The starting design is a nanobody modelled against a HEAT repeat domain-containing protein from Bacteroidaceae, lying across a mostly helical surface. The structures and binding effects described here, however plausible, are computed and have not been measured.

Target sequence: MISTIEEYIRLCDSDCRSDNRRTIVEELSHDVVSTILNHYPERLVWLAHNKRLPLEVLEILSNNETEDIRFTVAMTRRCNRKIFENLLLDKSESIRLILVRNKKL

Starting nanobody, numbered sequentially along the chain: QVQLVESGGGLVQAGGSLRLSCAASGFTVRRHTMYWYRQAPGKEREWVAAISPFGLETEYADSVKGRFTISRDNAKNTVYLQMNSLKPEDTAVYYCYVSLTRKYWGQGTQVTVSA

A model of the two together, with the target as the first chain:
């Protein structure tokens, strides 16, 4: 588990591939996630790739104003009904196309 | 200064293959989702493929799935699109794309597939 914002940032910005990968595969503490959501908008695309991220956080990100963040949520294939509804009506054709493909799988 | 430079386009017969390259500068491709789009004459630009950071996930438009492969070489800071079993319908200008603080597009590379 990554439990401090300082450690999360260090691992993200590291030149070591295994450090970067930890930010994707390990659980993040609620404090780390909250801090990023509130204070680090430039890191939200990377946050959305975390495999352990709660669906409630992905739901928040599915409404984000930045297309790349919403596209990343669509790529994760981790949808609840709210995420699916948000992305199905997305103004981006690319996001809608990914979502339709995921439904077929 | 962020820059994307596509190359590898050309004229090819139906059933042939091409490999497109997108050389990136001013940012590290490893840390970002990288995209390929294409635009045929008289049509809207359409999404073709995407690759997530570290290449953990790839996605393709239905029209190219199974024929095209997106990849990257992080050491060269370059993204590729391997296009196999090409069809005349794949004829388009192909663009590399990334969204950072703003949206960045390459100049495009022409792919022409003859019958």
């Amino acid at each position: 588990m990554i439990s401090t914002i300082e450690e999360y940032i260090r691992l993200c910005d590291s030149d070591c591939r295994s450090d970067n990968r930890r930010t994707i595969v390990e659980e993040l503490s609620h404090d780390v996630v909250s801090t990023i959501l509130n204070h680090y908008p430039e890191r939200l695309v990377w946050l959305a790739h975390n495999k352990r991220l709660p669906l409630e956080v992905l739901e928040i990100l599915s409404n984000n104003e930045t297309e790349d963040i919403r596209f990343t949520v669509a790529m994760t294939r981790r949808c609840n009904r709210k995420i699916f509804e948000n992305l199905l009506l997305d103004k981006s054709e690319s996001i809608r196309l990914i979502l339709v493909r995921n439904k077929k799988l | 200064q962020v820059q994307l430079v596509e190359s590898g386009g050309g004229l090819v017969q139906a059933g042939g293959s091409l490999r497109l390259s997108c050389a990136a500068s001013g940012f590290t491709v490893r840390r970002h989702t990288m995209y390929w789009y294409r635009q045929a004459p008289g049509k809207e630009r359409e999404w073709v493929a995407a690759i997530s950071p570290f290449g953990l996930e790839t996605e393709y438009a239905d029209s190219v799935k199974g024929r095209f492969t997106i990849s990257r070489d992080n050491a060269k800071n370059t993204v590729y699109l391997q296009m196999n079993s090409l069809k005349p319908e794949d004829t388009a200008v192909y663009y590399c794309y990334v969204s950072l603080t703003r949206k960045y597009w390459g100049q495009g590379t022409q792919v022409t597939v003859s019958a």

In CDR2, Pro53 and Phe54 settle around target Trp46, while Glu57 and Glu59 form salt bridges. Tyr35 in CDR1 and Ser99 in CDR3 hydrogen-bond to target Asp68, and framework Trp47 rests against target Phe71, Ser94 and Ile98. Each mutant is built on, and compared with, the best design so far, called the incumbent.

## Mutant 1

The swaps are phenylalanine 54 to tryptophan and threonine 58 to proline; this mutant is predicted to underperform the incumbent. Phe54 sits against target Asn20, Ile24 and Trp46, while Thr58 only grazes target Met75. The mutant cannot be placed reliably. Either the larger ring or proline's backbone constraint could be responsible.

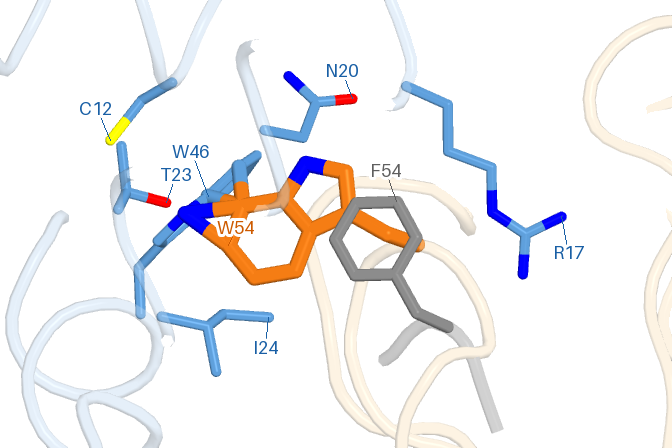
Phenylalanine 54 to tryptophan near target Asn20, Ile24 and Trp46, with the old side chain gray, the new one orange and target residues blue. Each close-up shows one of several predicted models, with close polar atoms joined by dashes; only those that persist from model to model count as bonds in the text.

## Mutant 2

Changing glycine 55 to glutamine leaves predicted affinity about the same. Neither residue makes lasting contact with the target. Binder Arg30 gains a hydrogen bond to the backbone of target Ser14, without evident benefit.

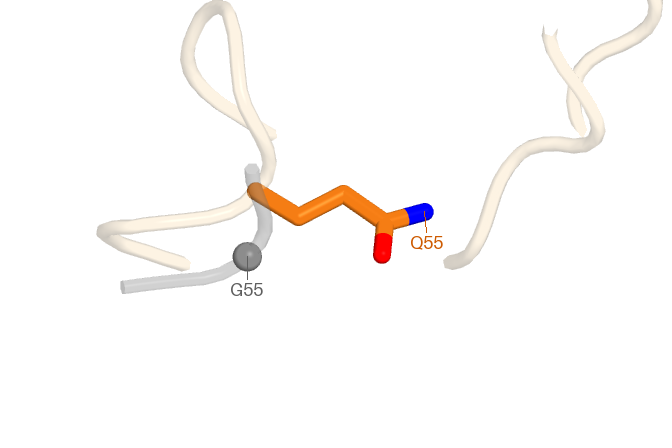
Glycine 55 to glutamine, with no target residue close enough to draw.

## Mutant 3

Consider lysine 103 to aspartate, which worsens predicted binding. This CDR3 lysine only brushes target Glu67, and the mutant has no dependable pose. Reversing a charge beside an acidic residue may replace attraction with repulsion.

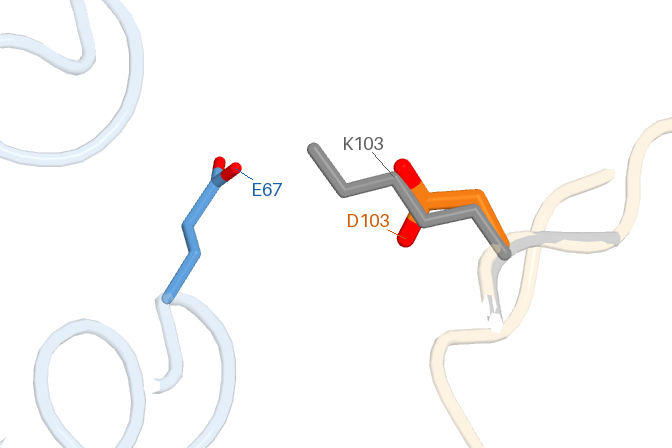
Lysine 103 to aspartate near target Glu67, with the mutant laid onto the earlier design's pose.

## Mutant 4

With proline 53 to methionine, the mutant is predicted to roughly match the incumbent. Both residues lie against target Trp46 and His49, so one nonpolar side chain apparently substitutes for the other. A new salt bridge from binder Arg31 to target Asp15 brings no clear advantage.

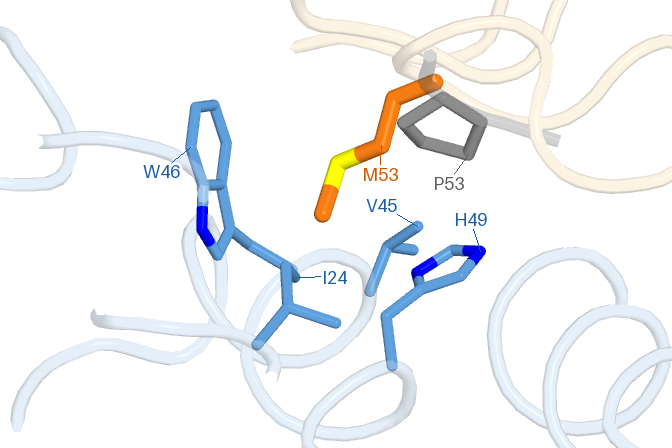
Proline 53 to methionine beside target Trp46 and His49.

## Mutant 5

Introducing threonine 33 to isoleucine and tyrosine 35 to histidine increases predicted affinity. Thr33 hardly reaches the target, whereas Ile33 nestles among target Val45, Asp68, Phe71 and Thr72. His35 preserves the tyrosine's hydrogen bond to Asp68 and contact with Phe71, and also presses against Asp68. Filling a partly nonpolar hollow plausibly helps, though neither swap is tested alone. Both are carried forward.

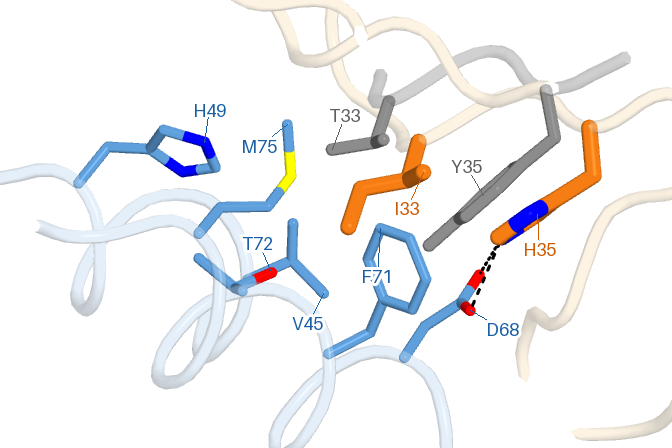
Threonine 33 to isoleucine and tyrosine 35 to histidine among target Val45, Asp68, Phe71 and Thr72.

## Mutant 6

Consider phenylalanine 54 to serine with glutamate 59 to serine, which greatly worsens predicted binding. In the incumbent, Phe54 covers target Ile24 and Trp46, and Glu59 lies along target Met75 and Ile98 while pairing with target Arg101. No convincing pose emerges for the mutant. Short serines probably replace neither interaction, but the loss cannot be apportioned.

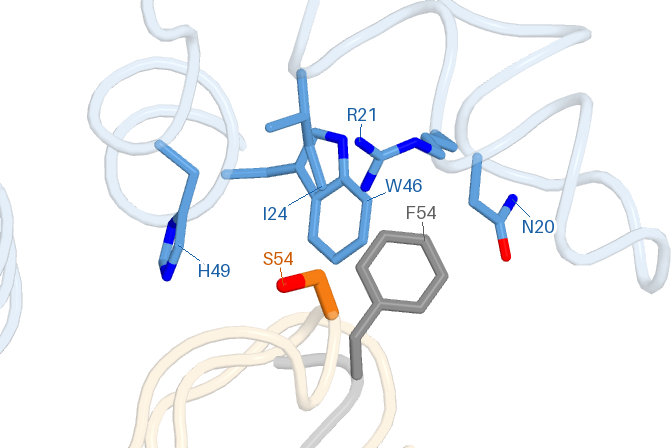
Phenylalanine 54 to serine near target Asn20, Ile24 and Trp46.

## Mutant 7

The swap is glutamate 57 to aspartate; its predicted standing is about level with the incumbent. By this stage Glu57 only skims target His49 and Met75, as does aspartate. Shortening a peripheral side chain while keeping its charge seems harmless.

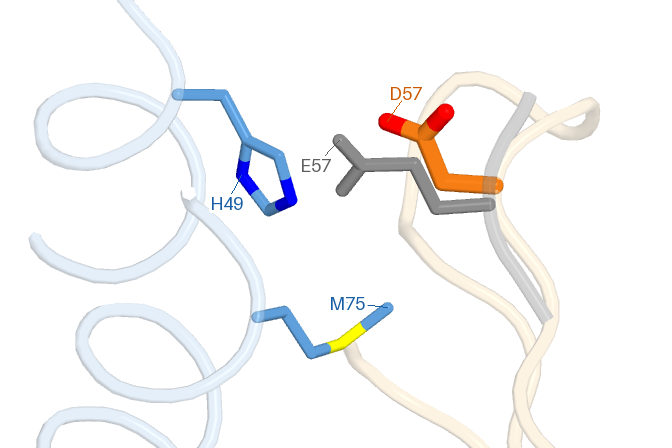
Glutamate 57 to aspartate near target His49 and Met75.

## Mutant 8

Introducing arginine 31 to tyrosine greatly increases predicted affinity. The arginine's salt bridge to target Asp13 becomes a hydrogen bond, and the new ring leans on target Trp46. Tyrosine probably suits this spot because it serves both a polar and an aromatic neighbour. This mutant becomes the incumbent.

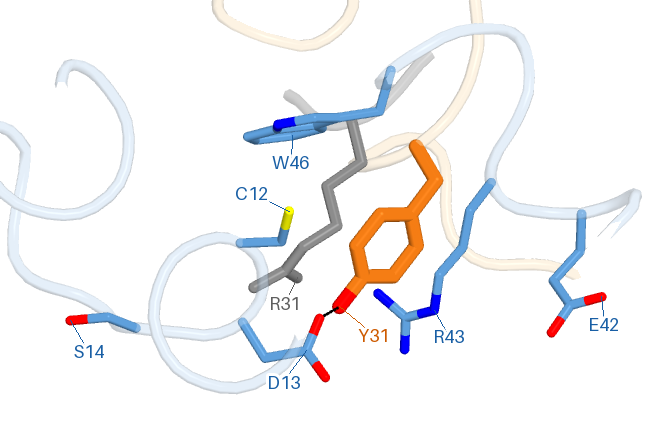
Arginine 31 to tyrosine beside target Asp13 and Trp46.

## Mutant 9

Consider isoleucine 33 to glycine with tyrosine 97 to aspartate, which sharply weakens predicted binding. Gly33 offers only a backbone hydrogen bond to target Asp68 where isoleucine filled the hollow. Tyr97 touches and hydrogen-bonds to target Glu67, but Asp97 makes no steady contact. The pose shifts, and binder Tyr31 loses target Asp13 and Trp46. Either swap, or both, could be the cause.

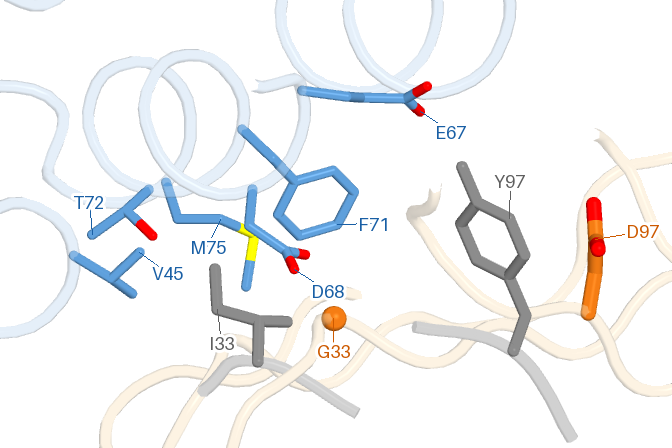
Isoleucine 33 to glycine and tyrosine 97 to aspartate near target Val45, Glu67, Asp68 and Phe71.

## Mutant 10

With proline 53 to alanine, the mutant is predicted to fall far behind the incumbent. Proline contacts target Val45, Trp46 and His49; alanine retains only His49, adding a backbone hydrogen bond to it. Binder His35, Ser52 and Tyr97 also lose packing. Since methionine was tolerated earlier, nonpolar bulk probably matters more here than proline's rigidity.

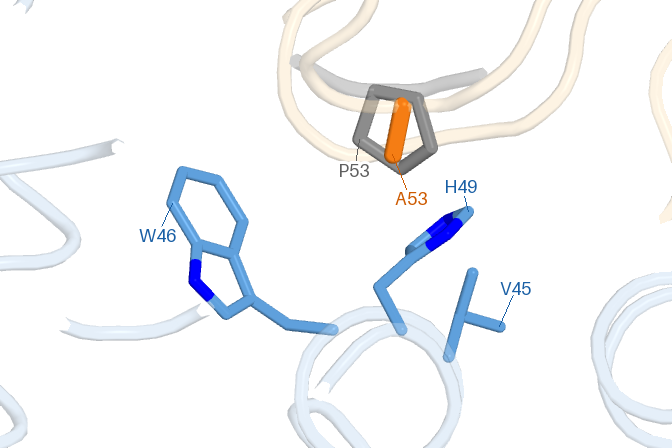
Proline 53 to alanine near target Val45, Trp46 and His49.

## Mutant 11

Changing lysine 103 to glutamate decreases predicted affinity. Where lysine lightly touches target Glu67, glutamate puts a like charge close by. Together with the aspartate result, this suggests that repulsion matters even at the interface's edge.

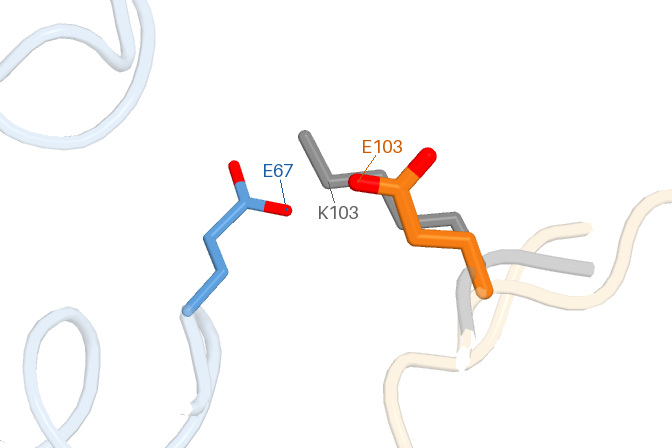
Lysine 103 to glutamate near target Glu67.

## Mutant 12

Consider serine 99 to histidine, which worsens predicted binding. Histidine keeps serine's contact and backbone hydrogen bond with target Asp68, reaches target Thr66 and Glu67, and hydrogen-bonds to the latter's backbone. However, binder Tyr97 no longer rests on Glu67, so the larger residue may gain its contacts at a neighbour's expense.

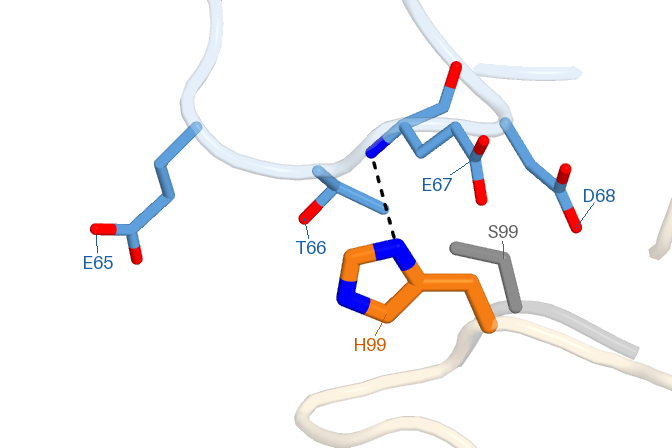
Serine 99 to histidine beside target Thr66, Glu67 and Asp68.

## Mutant 13

The swap is phenylalanine 54 to tyrosine; the mutant is predicted to roughly match the incumbent. The ring stays against target Asn20 and Trp46, gains a hydrogen bond to the backbone of target Arg17 and loses target Ile24. Gain and loss may cancel.

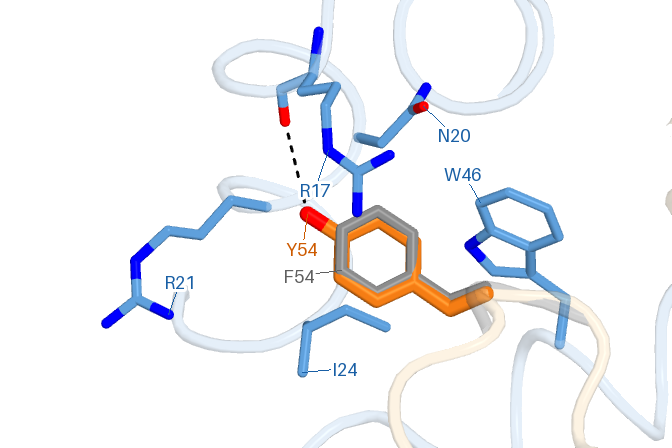
Phenylalanine 54 to tyrosine among target Arg17, Asn20, Ile24 and Trp46.

## Mutant 14

Introducing serine 52 to glutamate greatly decreases predicted affinity. Serine sits against target His49; glutamate keeps that contact, hydrogen-bonds to it and reaches target Met75. These added contacts do not explain the loss, though partly burying a charge could be costly.

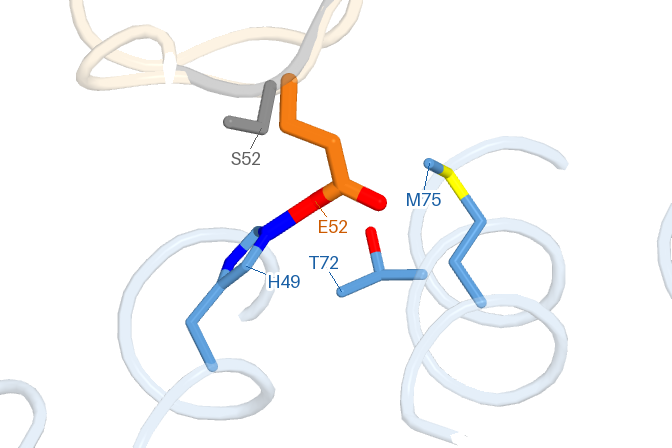
Serine 52 to glutamate near target His49 and Met75.

## Mutant 15

Consider glutamate 57 to leucine, which weakens predicted binding. Leucine lies against target His49 and Met75, which glutamate only skirts, and further contacts appear elsewhere. The contacts leave the decline unexplained, but losing a negative charge near target Lys51 may contribute.

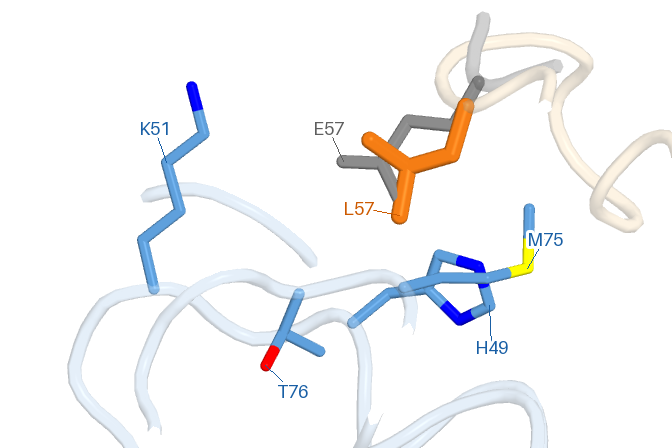
Glutamate 57 to leucine near target His49, Lys51 and Met75.

## Mutant 16

With phenylalanine 54 to valine, the mutant is predicted to outperform the incumbent. Valine keeps target Ile24 and Trp46 and exchanges target Asn20 for His49, while binder Ser52 gains target Met75. A compact nonpolar residue may let CDR2 seat more snugly. The swap is carried forward.

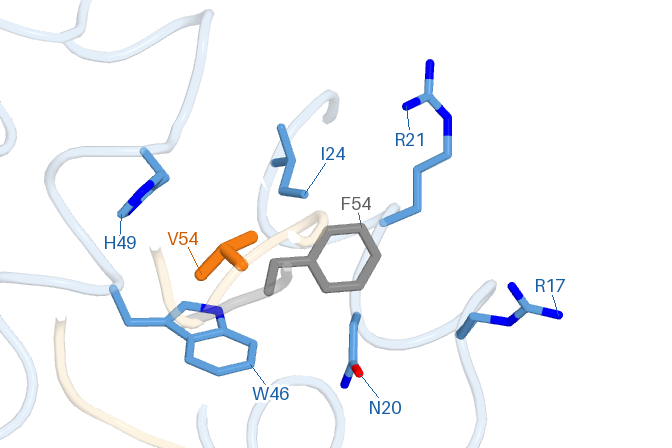
Phenylalanine 54 to valine among target Asn20, Ile24, Trp46 and His49.

## Mutant 17

Changing glutamate 57 to tyrosine decreases predicted affinity. The ring spreads over target His49, Met75 and Thr76, where glutamate has little contact. With aspartate tolerated and both uncharged replacements worse, charge appears more valuable here than packing.

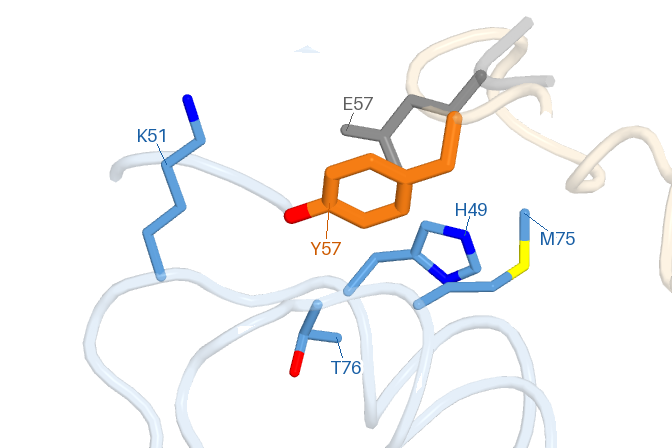
Glutamate 57 to tyrosine near target His49, Met75 and Thr76.

## Mutant 18

Consider serine 52 to aspartate with serine 99 to valine, which greatly worsens predicted binding. Asp52 keeps target His49 but loses Met75, and Val99 touches target Asp68 without the backbone hydrogen bond. Binder Val54 and Tyr97 also lose packing. The result echoes glutamate at binder position 52, but these swaps are not separated.

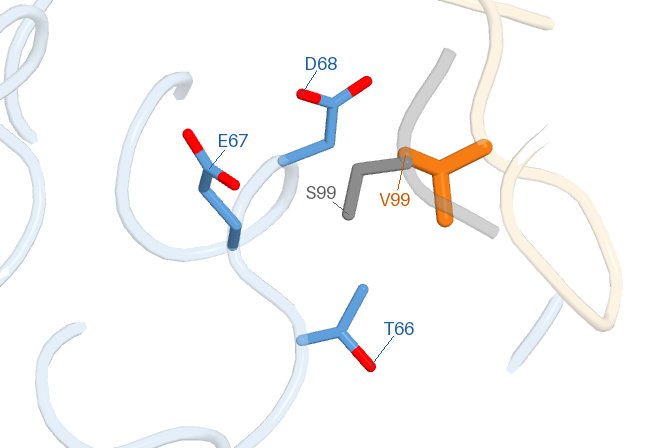
Serine 99 to valine near target Thr66, Glu67 and Asp68.

Mutant 16 is the best design overall, carrying Tyr31, Ile33, His35 and Val54. It has a confidently modelled interface and is predicted to bind far better than the start.

Final sequence: QVQLVESGGGLVQAGGSLRLSCAASGFTVRYHIMHWYRQAPGKEREWVAAISPVGLETEYADSVKGRFTISRDNAKNTVYLQMNSLKPEDTAVYYCYVSLTRKYWGQGTQVTVSA

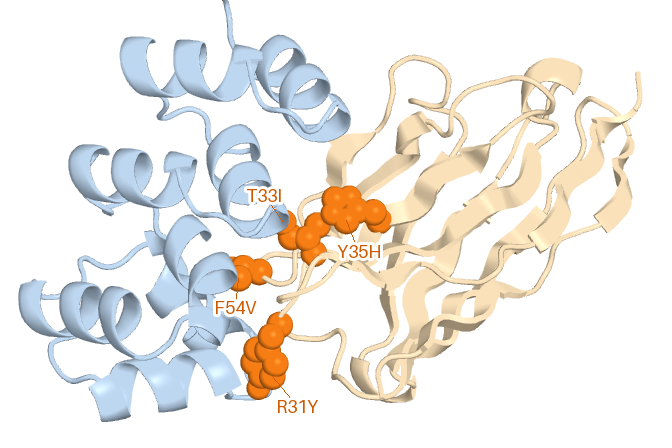
The final complex, with the target pale blue, the binder pale orange and side chains that differ from the start as orange spheres.

The predictions favor a binder that covers two patches. Around target Trp46, they favor tyrosine at binder position 31, also bonding to target Asp13, a nonpolar residue larger than alanine at 53, and compact valine at 54. Around target Asp68 and Phe71, they favor isoleucine at binder position 33 together with histidine at 35. Binder Trp47, Glu59 and Tyr97 extend the modelled interface, though none is tested alone.

The predictions also favor keeping small serines at binder positions 52 and 99 and an acidic residue at 57. They disfavor acids at binder positions 52 and 103, the latter beside target Glu67, and bulkier residues at 99 or uncharged ones at 57, even when these add contacts.